# Nanobody substitutions against a DeoR family regulator

The target was a DeoR family transcriptional regulator from Burkholderiales.

Target sequence: MRTRSAALAVNERQRKILERLMEAGDGGFLGGMTADKYSKITGASKATATRDLADLLQKDLLLVEGVGKATRYVVNVAGWNGTPG

Starting nanobody, numbered sequentially along the chain: EVQLLESGGGLVQAGDSLRLSCAASGRTSNILKMGWFRQAPGKEREFVAAIKVSDGTTYYADSVKGRFTISRDNAKNTVYLQMNSLKPEDTAIYYCAAKVLRIDTETNLVSIKDYWGQGTQVTVSS

Predicted starting complex, target first:
């Protein structure tokens, strides 16, 4: 993971999604973010949602959890002797 | 923009228990993780325990597993460290920490920043 203190540029859809993930806070996000939820929240196509989420993964802002249909994205909270994420 | 205030430190005997508190104030909605570190004289600051805000997952240093418990009061943005079976080796300044997701809505720049409290002294006499 690159330095966590460095600021990373995101687009407006991605910023909205990060804000929404943080607003879900306490007990809010058992399911995490999916491409379908991303599309519904941002109004973007499924293809755009998938590319935006992949970009957030590449930037180490999100992690992937689950496999197949259970795939979901969560904010990357790396460090402090939890596992990498 | 996030301030952390520890309390509950003090002088105790080996075998005693002590409970530390850390209250977060300011822009607390973007806190991702809260935790405790400690620094003994002449040593580097070391991780003690952390709690992930989103799902309550806890993490502990091997040296405190089974003796210390971290918990969080979501309504008050306060974390606690229950320290049982204290040993002289636990003597240190204990620091509260928070990992915060920073989002700048004007520039769309995002980062994760650590915030630290001032520390509270725990002294365990033999």
């Amino acid at each position: 993971m690159r330095t966590r203190s460095a600021a990373l540029a995101v687009n407006e859809r991605q910023r909205k999604i990060l804000e929404r993930l943080m607003e879900a806070g306490d007990g809010g996000f058992l399911g995490g973010m999916t491409a379908d939820k991303y599309s519904k929240i941002t109004g973007a196509s499924k293809a755009t949602a998938t590319r935006d989420l992949a970009d957030l993964l590449q930037k180490d802002l999100l992690l992937v959890e689950g496999v197949g249909k259970a795939t979901r994205y969560v904010v990357n909270v790396a460090g402090w002797n939890g596992t990498p994420g | 923009e996030v301030q952390l205030l520890e309390s509950g430190g003090g002088l105790v005997q080996a075998g005693d228990s002590l409970r530390l508190s850390c209250a977060a104030s300011g822009r607390t909605s973007n806190i991702l993780k809260m935790g405790w570190f400690r620094q003994a004289p002449g040593k580097e600051r070391e991780f003690v325990a952390a709690i992930k805000v989103s799902d309550g997952t806890t993490y502990y240093a091997d040296s405190v597993k089974g003796r210390f418990t971290i918990s969080r009061d979501n309504a008050k943005n306060t974390v606690y460290l229950q320290m049982n079976s204290l040993k002289p080796e636990d003597t240190a300044i204990y620091y509260c920490a928070a990992k915060v997701l920073r989002i700048d809505t004007e520039t769309n720049l995002v980062s994760i920043k650590d915030y630290w409290g001032q520390g509270t002294q725990v002294t365990v006499s033999s």

All structures and binding effects were computational predictions, not experimental measurements.

## Round 1: phenylalanine in place of Asn30, asparagine in place of Gly35, isoleucine in place of Tyr59

In the starting nanobody, Asn30 lay against target Met22, Gly35 grazed target Trp80, and Tyr59 rested on target Gly82. The substitutions were computed to be strongly unfavorable. Phe30 added target Glu19 and Ile59 reached target Trp80, but the nanobody's Phe37, Phe47 and Ala97 all lost that tryptophan. Asn35 may have taken space the ring needed.

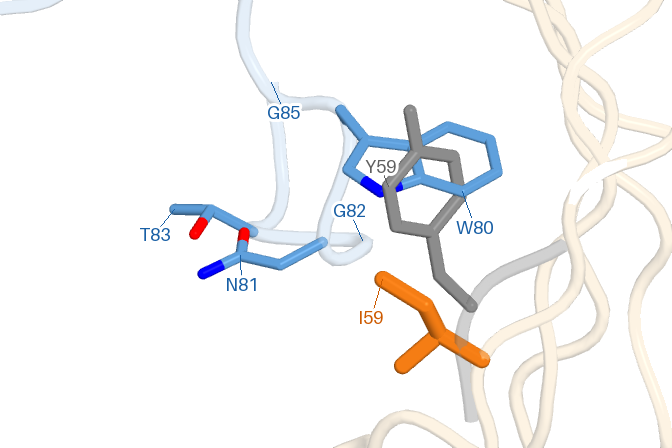
Isoleucine (orange) in place of Tyr59 (gray), with target residues including Trp80 and Gly82 (blue). In every panel, a dashed line is a polar contact in that particular model; the text goes by what most predictions agree on, which may be fewer bonds.

## Round 2: isoleucine in place of Ala50, tryptophan in place of Ser54, threonine in place of Ile112

Ala50 brushed target Trp80, Ser54 had no steady partner, and Ile112 grazed target Arg4, Ser5 and Asn76. The computed effect was strongly unfavorable. The nanobody could not be placed reliably, so no contacts explained the result.

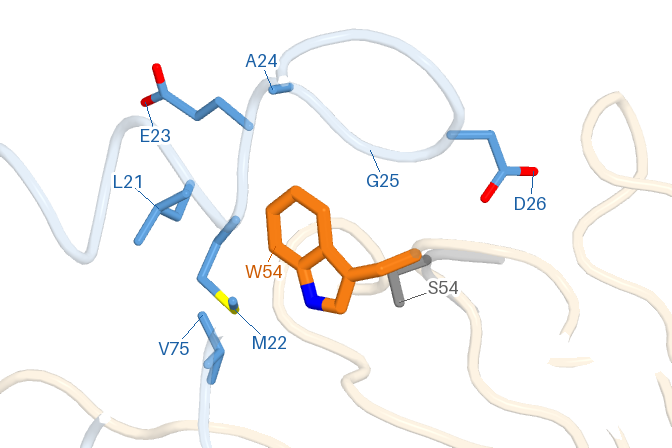
Tryptophan in place of Ser54, with target Met22, Asp26 and Val75.

## Round 3: glycine in place of Leu32, aspartate in place of Thr105, phenylalanine in place of Ile112

Leu32 covered target Met22, Val75 and Val77, Thr105 met target Arg15, and Ile112 made only glancing contacts. This set was computed to be unfavorable. Asp105 formed a salt bridge with target Arg15, and Phe112 settled against target Arg4, Asn76 and Val77. Lost hydrophobic packing probably outweighed these gains, as Gly32 hardly reached its patch and Ile103 left target Leu18.

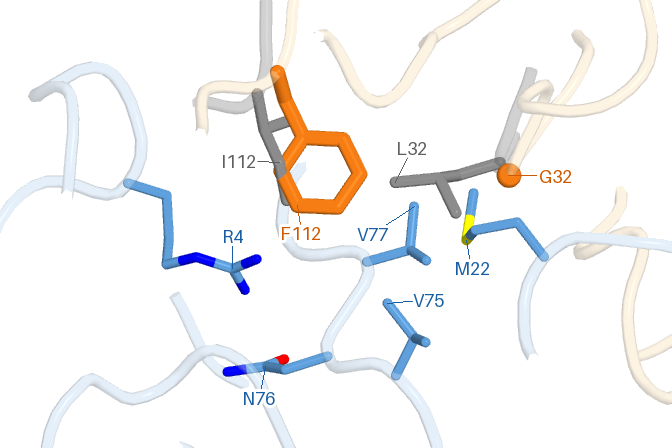
Phenylalanine in place of Ile112 and glycine in place of Leu32, with target Arg4, Met22 and Val77.

## Round 4: tryptophan in place of Leu32, phenylalanine in place of Gly35, leucine in place of Tyr59

Leu32 sat on the target's Met22 patch, Gly35 beside target Trp80, and Tyr59 on target Gly82. Replacing them was computed to be highly unfavorable. No dependable binding arrangement emerged, perhaps because two new aromatic rings crowded the interface.

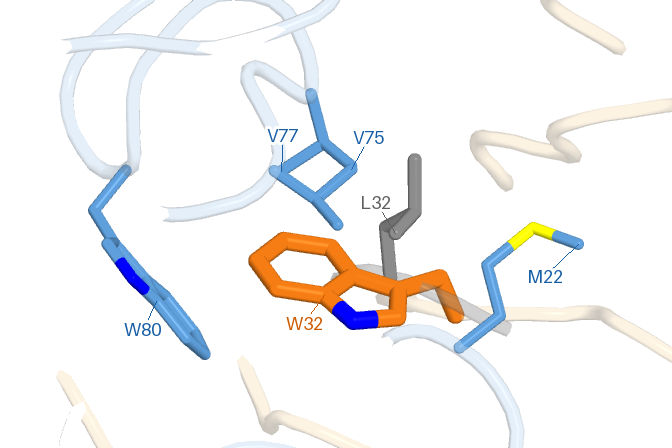
Tryptophan in place of Leu32, with target Met22, Val75, Val77 and Trp80.

## Round 5: glutamine in place of Gly35, phenylalanine in place of Tyr59, glutamate in place of Asp114

Gly35 bordered target Trp80, Asp114 hydrogen-bonded to it, and Tyr59 touched target Gly82. The prediction was strongly unfavorable and left the nanobody's position uncertain. Two substitutions were conservative, making added bulk at position 35 a plausible but unproven cause.

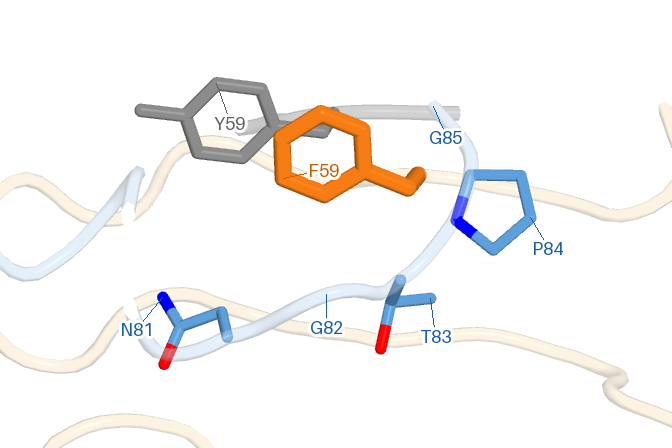
Phenylalanine in place of Tyr59, with target Asn81 through Gly85.

## Round 6: arginine in place of Ser29, glycine in place of Ser54 and Ile112

Ser29 skimmed target Met22, Ser54 lacked a steady contact, and Ile112 brushed target Arg4, Ser5 and Asn76. Together the changes were computed to be unfavorable. Arg29 gained nothing, Gly54 grazed target Asp26, and Gly112 made a backbone hydrogen bond to target Ser5. Two extra glycines may have made the loops too flexible.

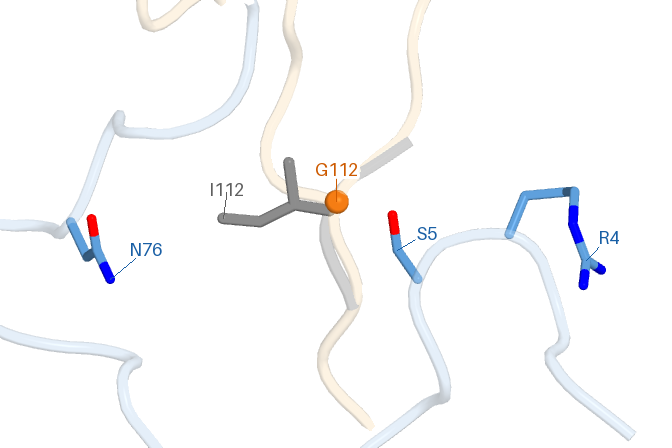
Glycine in place of Ile112, with target Arg4, Ser5 and Asn76.

## Round 7: leucine in place of Ile103, glycine in place of Thr105, aspartate in place of Asn108

Ile103 spanned Arg15, Leu18 and Glu19 on a target helix. Thr105 touched target Arg15, and Asn108 hydrogen-bonded to it and to target Val10. The computed outcome was unfavorable. Leu103 and Gly105 largely gave up the arginine. Asp108 formed a salt bridge with it but sat near target Glu12, whose like charge probably offset the gain.

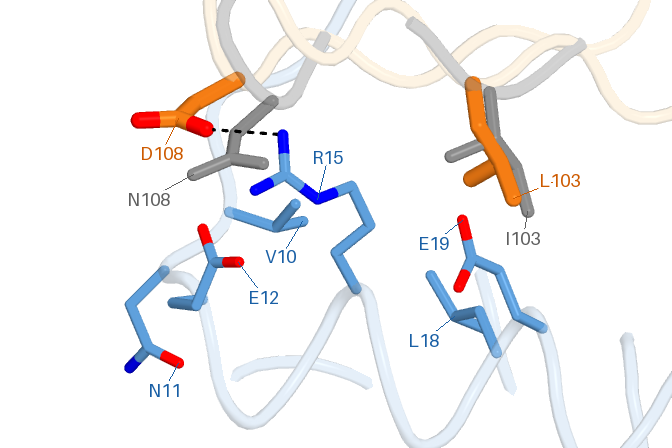
Aspartate in place of Asn108 and leucine in place of Ile103, with target Glu12, Arg15 and Leu18.

## Round 8: alanine in place of Gly35, leucine in place of Val110, asparagine in place of Asp114

Gly35 and Asp114 adjoined target Trp80. Val110 paired its backbone with target Leu8 and nestled among target Val10, Leu18 and Leu61. These modest changes were computed to be strongly unfavorable. No reliable complex resulted, possibly because positions 35 and 110 had little spare room.

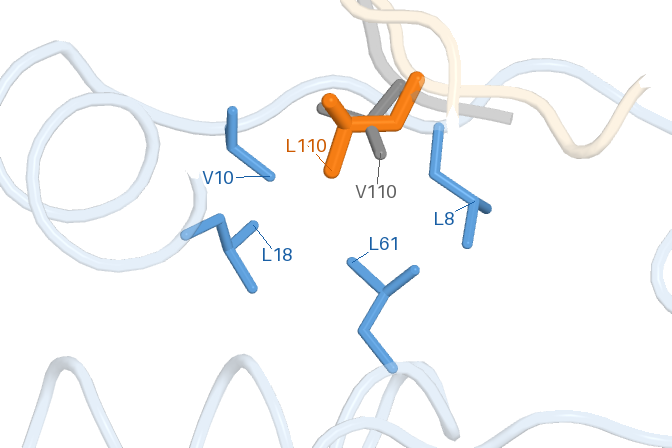
Leucine in place of Val110, with target Leu8, Val10, Leu18 and Leu61.

## Round 9: isoleucine in place of Ser54, serine in place of Thr105, alanine in place of Ser111

Ser54 had no lasting partner, Thr105 lay against target Arg15, and Ser111 against target Ala7. The combination was computed to be favorable and replaced the starting nanobody as the best design so far. Ser105 and Ala111 kept those contacts, and Ile54 grazed target Phe29. Ile112 now leaned on target Leu61 and Asn76, which may have outweighed packing lost at target Gly79 and Gly82.

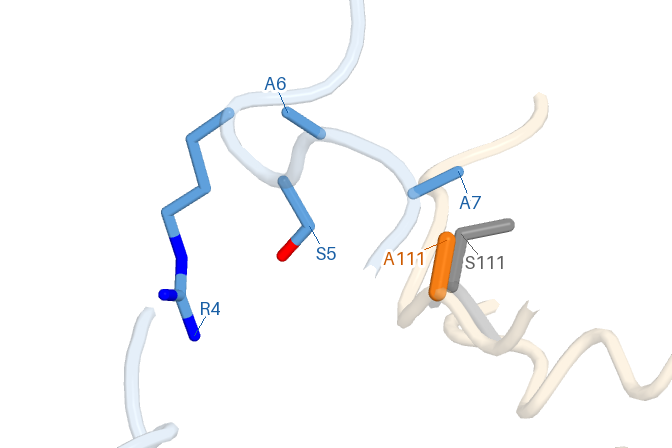
Alanine in place of Ser111, with target Arg4 through Ala7.

## Round 10: alanine in place of Asn108, tryptophan in place of Ile112, phenylalanine in place of Asp114

Asn108 hydrogen-bonded to target Val10, Glu12 and Arg15, Ile112 contacted target Ser5, Leu61 and Asn76, and Asp114 met target Thr3 and Trp80. Against the best design so far, the variant was computed to be highly unfavorable. Its placement was unresolved, though lost polar groups and added bulk could both have contributed.

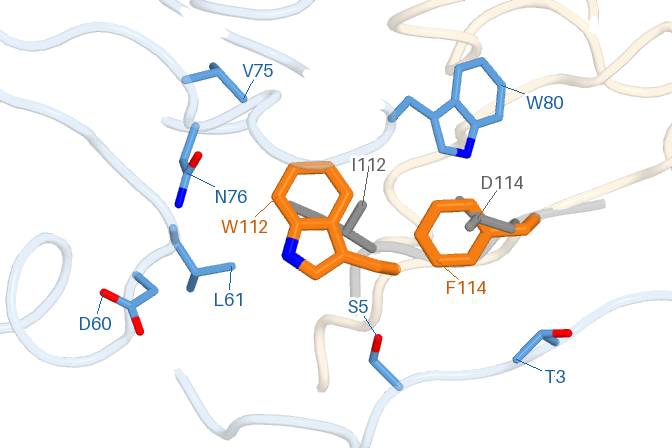
Tryptophan in place of Ile112 and phenylalanine in place of Asp114, with target Leu61, Asn76 and Trp80.

## Round 11: asparagine in place of Met34, threonine in place of Lys52, leucine in place of Arg102

Met34 grazed target Trp80, Lys52 rested on target Val77, and Arg102 had no steady contact. Computed to be favorable, all three substitutions were carried forward. Their own contacts were unchanged, so the benefit was probably indirect. Thr58 paired its backbone with target Gly85, Tyr60 lay against that residue, and Tyr59 regained target Gly82, although Asp114 lost its hydrogen bond to target Trp80.

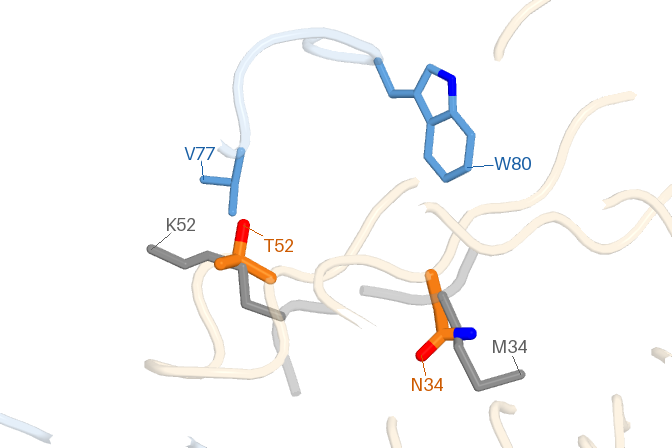
Threonine in place of Lys52 and asparagine in place of Met34, with target Val77 and Trp80.

## Round 12: glycine in place of Asn34, glutamine in place of Asn108, leucine in place of Ile112

Asn34 brushed target Trp80, and Asn108 fitted against target Val10 and Arg15. Ile112 bonded to the backbone of target Arg4 and Ser5 and touched target Leu61. The computed result was strongly unfavorable. Gln108 made hydrogen bonds but lost its packing, and Leu112 kept only faint contacts, suggesting that side-chain shape mattered. The new contacts with the target's C-terminal tail also disappeared.

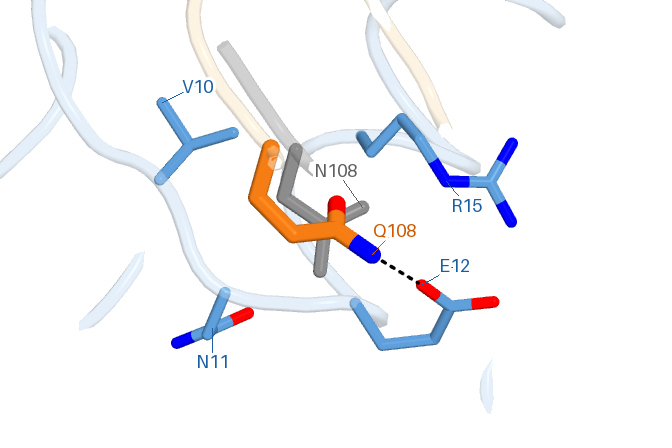
Glutamine in place of Asn108, with target Val10, Glu12 and Arg15.

## Round 13: aspartate in place of Tyr59, histidine in place of Lys99, glutamate in place of Ile112

Tyr59 covered target Asn81 and Gly82, Lys99 flanked target Trp80, and Ile112 held target Arg4, Ser5 and Leu61. This round was computed to be unfavorable. Asp59 hydrogen-bonded to target Asn81 and His99 stayed on the tryptophan, but Phe47 lost it. Glu112 made only slight contact, perhaps because a charge suited the surface around target Leu61 poorly.

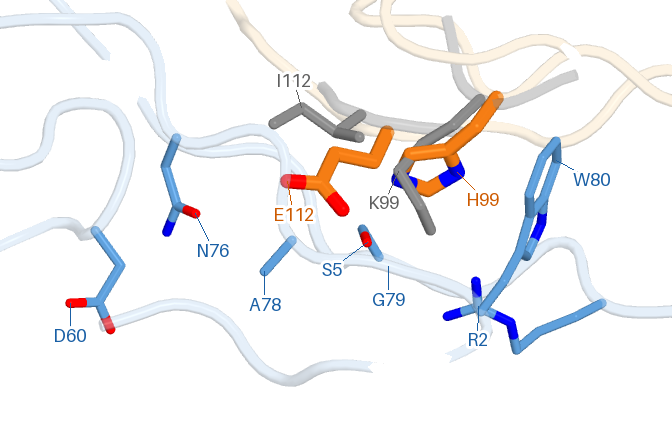
Glutamate in place of Ile112 and histidine in place of Lys99, with target Ser5, Asp60 and Trp80.

## Round 14: asparagine in place of Lys33 and Ser105, phenylalanine in place of Leu109

Lys33 lay along target Trp80 and hydrogen-bonded to target Val77, Gly79 and Asn81. Ser105 met target Arg15, and Leu109 target Ala7 and Ala9. The set was computed to be highly unfavorable. Asn105 added a hydrogen bond to the arginine and Phe109 reached target Leu8, but Asn33 bonded only to target Val77, and tail contacts fell away. Asparagine probably lacked the necessary reach.

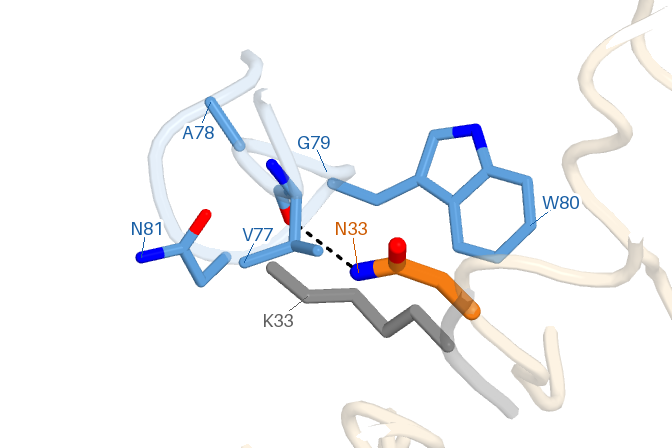
Asparagine in place of Lys33, with target Val77 through Asn81.

## Round 15: histidine in place of Leu32, threonine in place of Tyr59, arginine in place of Ala98

Leu32 occupied the target's Met22 patch, Tyr59 met target Asn81 and Gly82, and Ala98 skimmed target Trp80. The prediction came out strongly unfavorable. His32 and Arg98 kept their predecessors' partners, but Thr59 had none, and contacts with target Gly85 vanished. A looser tail and a polar ring on a hydrophobic patch were possible causes.

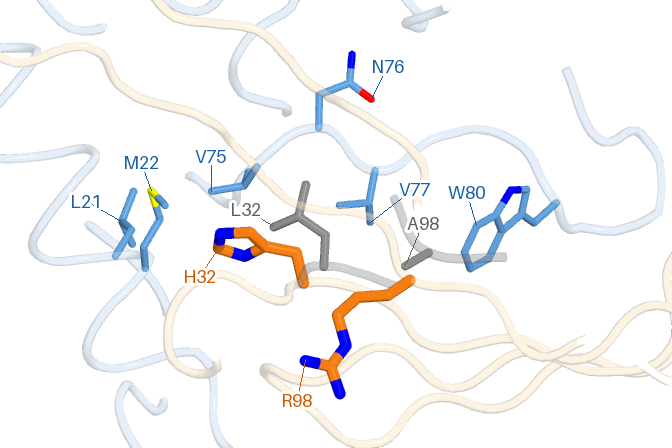
Histidine in place of Leu32 and arginine in place of Ala98, with target Met22, Val77 and Trp80.

## Round 16: arginine in place of Gly35, asparagine in place of Tyr59, phenylalanine in place of Lys99

Gly35 and Lys99 bordered target Trp80, while Tyr59 rested on target Asn81 and Gly82. Their replacement was computed to be strongly unfavorable. The nanobody shifted, the new residues made faint contact at most, and Lys33 lost its bonds to target Val77 and Gly79. Arg35 may have displaced the tryptophan.

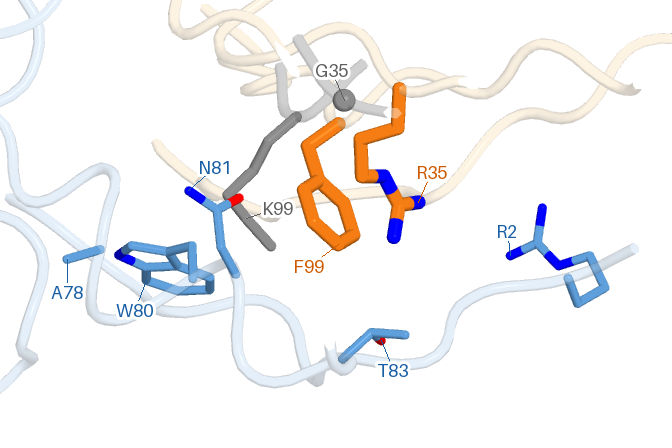
Phenylalanine in place of Lys99 and arginine in place of Gly35, with target Trp80 and Thr83.

## The final design

The best design overall came from round 11. It carried asparagine in place of Met34, threonine in place of Lys52, isoleucine in place of Ser54, leucine in place of Arg102, serine in place of Thr105 and alanine in place of Ser111. It was computed to be far more favorable than the start, with moderate confidence in the modelled interface.

Final sequence: EVQLLESGGGLVQAGDSLRLSCAASGRTSNILKNGWFRQAPGKEREFVAAITVIDGTTYYADSVKGRFTISRDNAKNTVYLQMNSLKPEDTAIYYCAAKVLLIDSETNLVAIKDYWGQGTQVTVSS

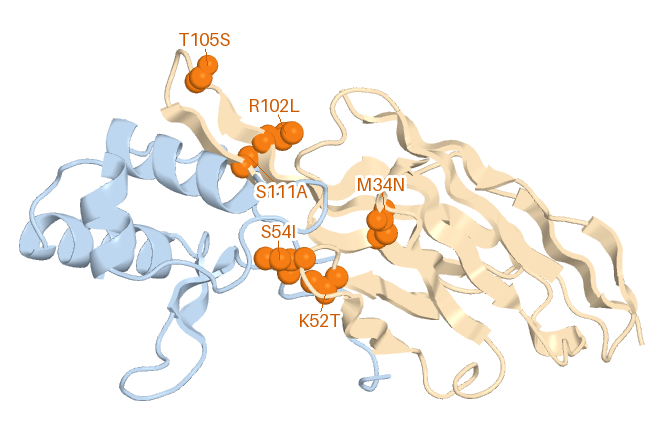
The final complex, with the target pale blue, the nanobody pale orange and substituted side chains as orange spheres.

## What this target wants from a binder

Substitutions always came in threes, so preferences at single positions remained inferences. The predictions favored enclosing target Trp80 with the nanobody's Phe37, Phe47, Ala97, Lys99 and Asp114, with Gly35 leaving room and the long Lys33 bonding to nearby target backbone. Thr58, Tyr59 and Tyr60 held the target's tail.

They also favored aliphatic side chains on the target's hydrophobic patches: Leu32 on target Met22, Ile103 on target Leu18, and Val110 and Ile112 on target Leu61. A compact, neutral Asn108 suited the site between target Glu12 and Arg15.

The predictions argued against any side chain at nanobody position 35, a shorter one at 33, negative charge at 108 or 112, and replacing Leu32, Tyr59 or Ile112. They favored changing lightly engaged positions while leaving the main contact residues intact.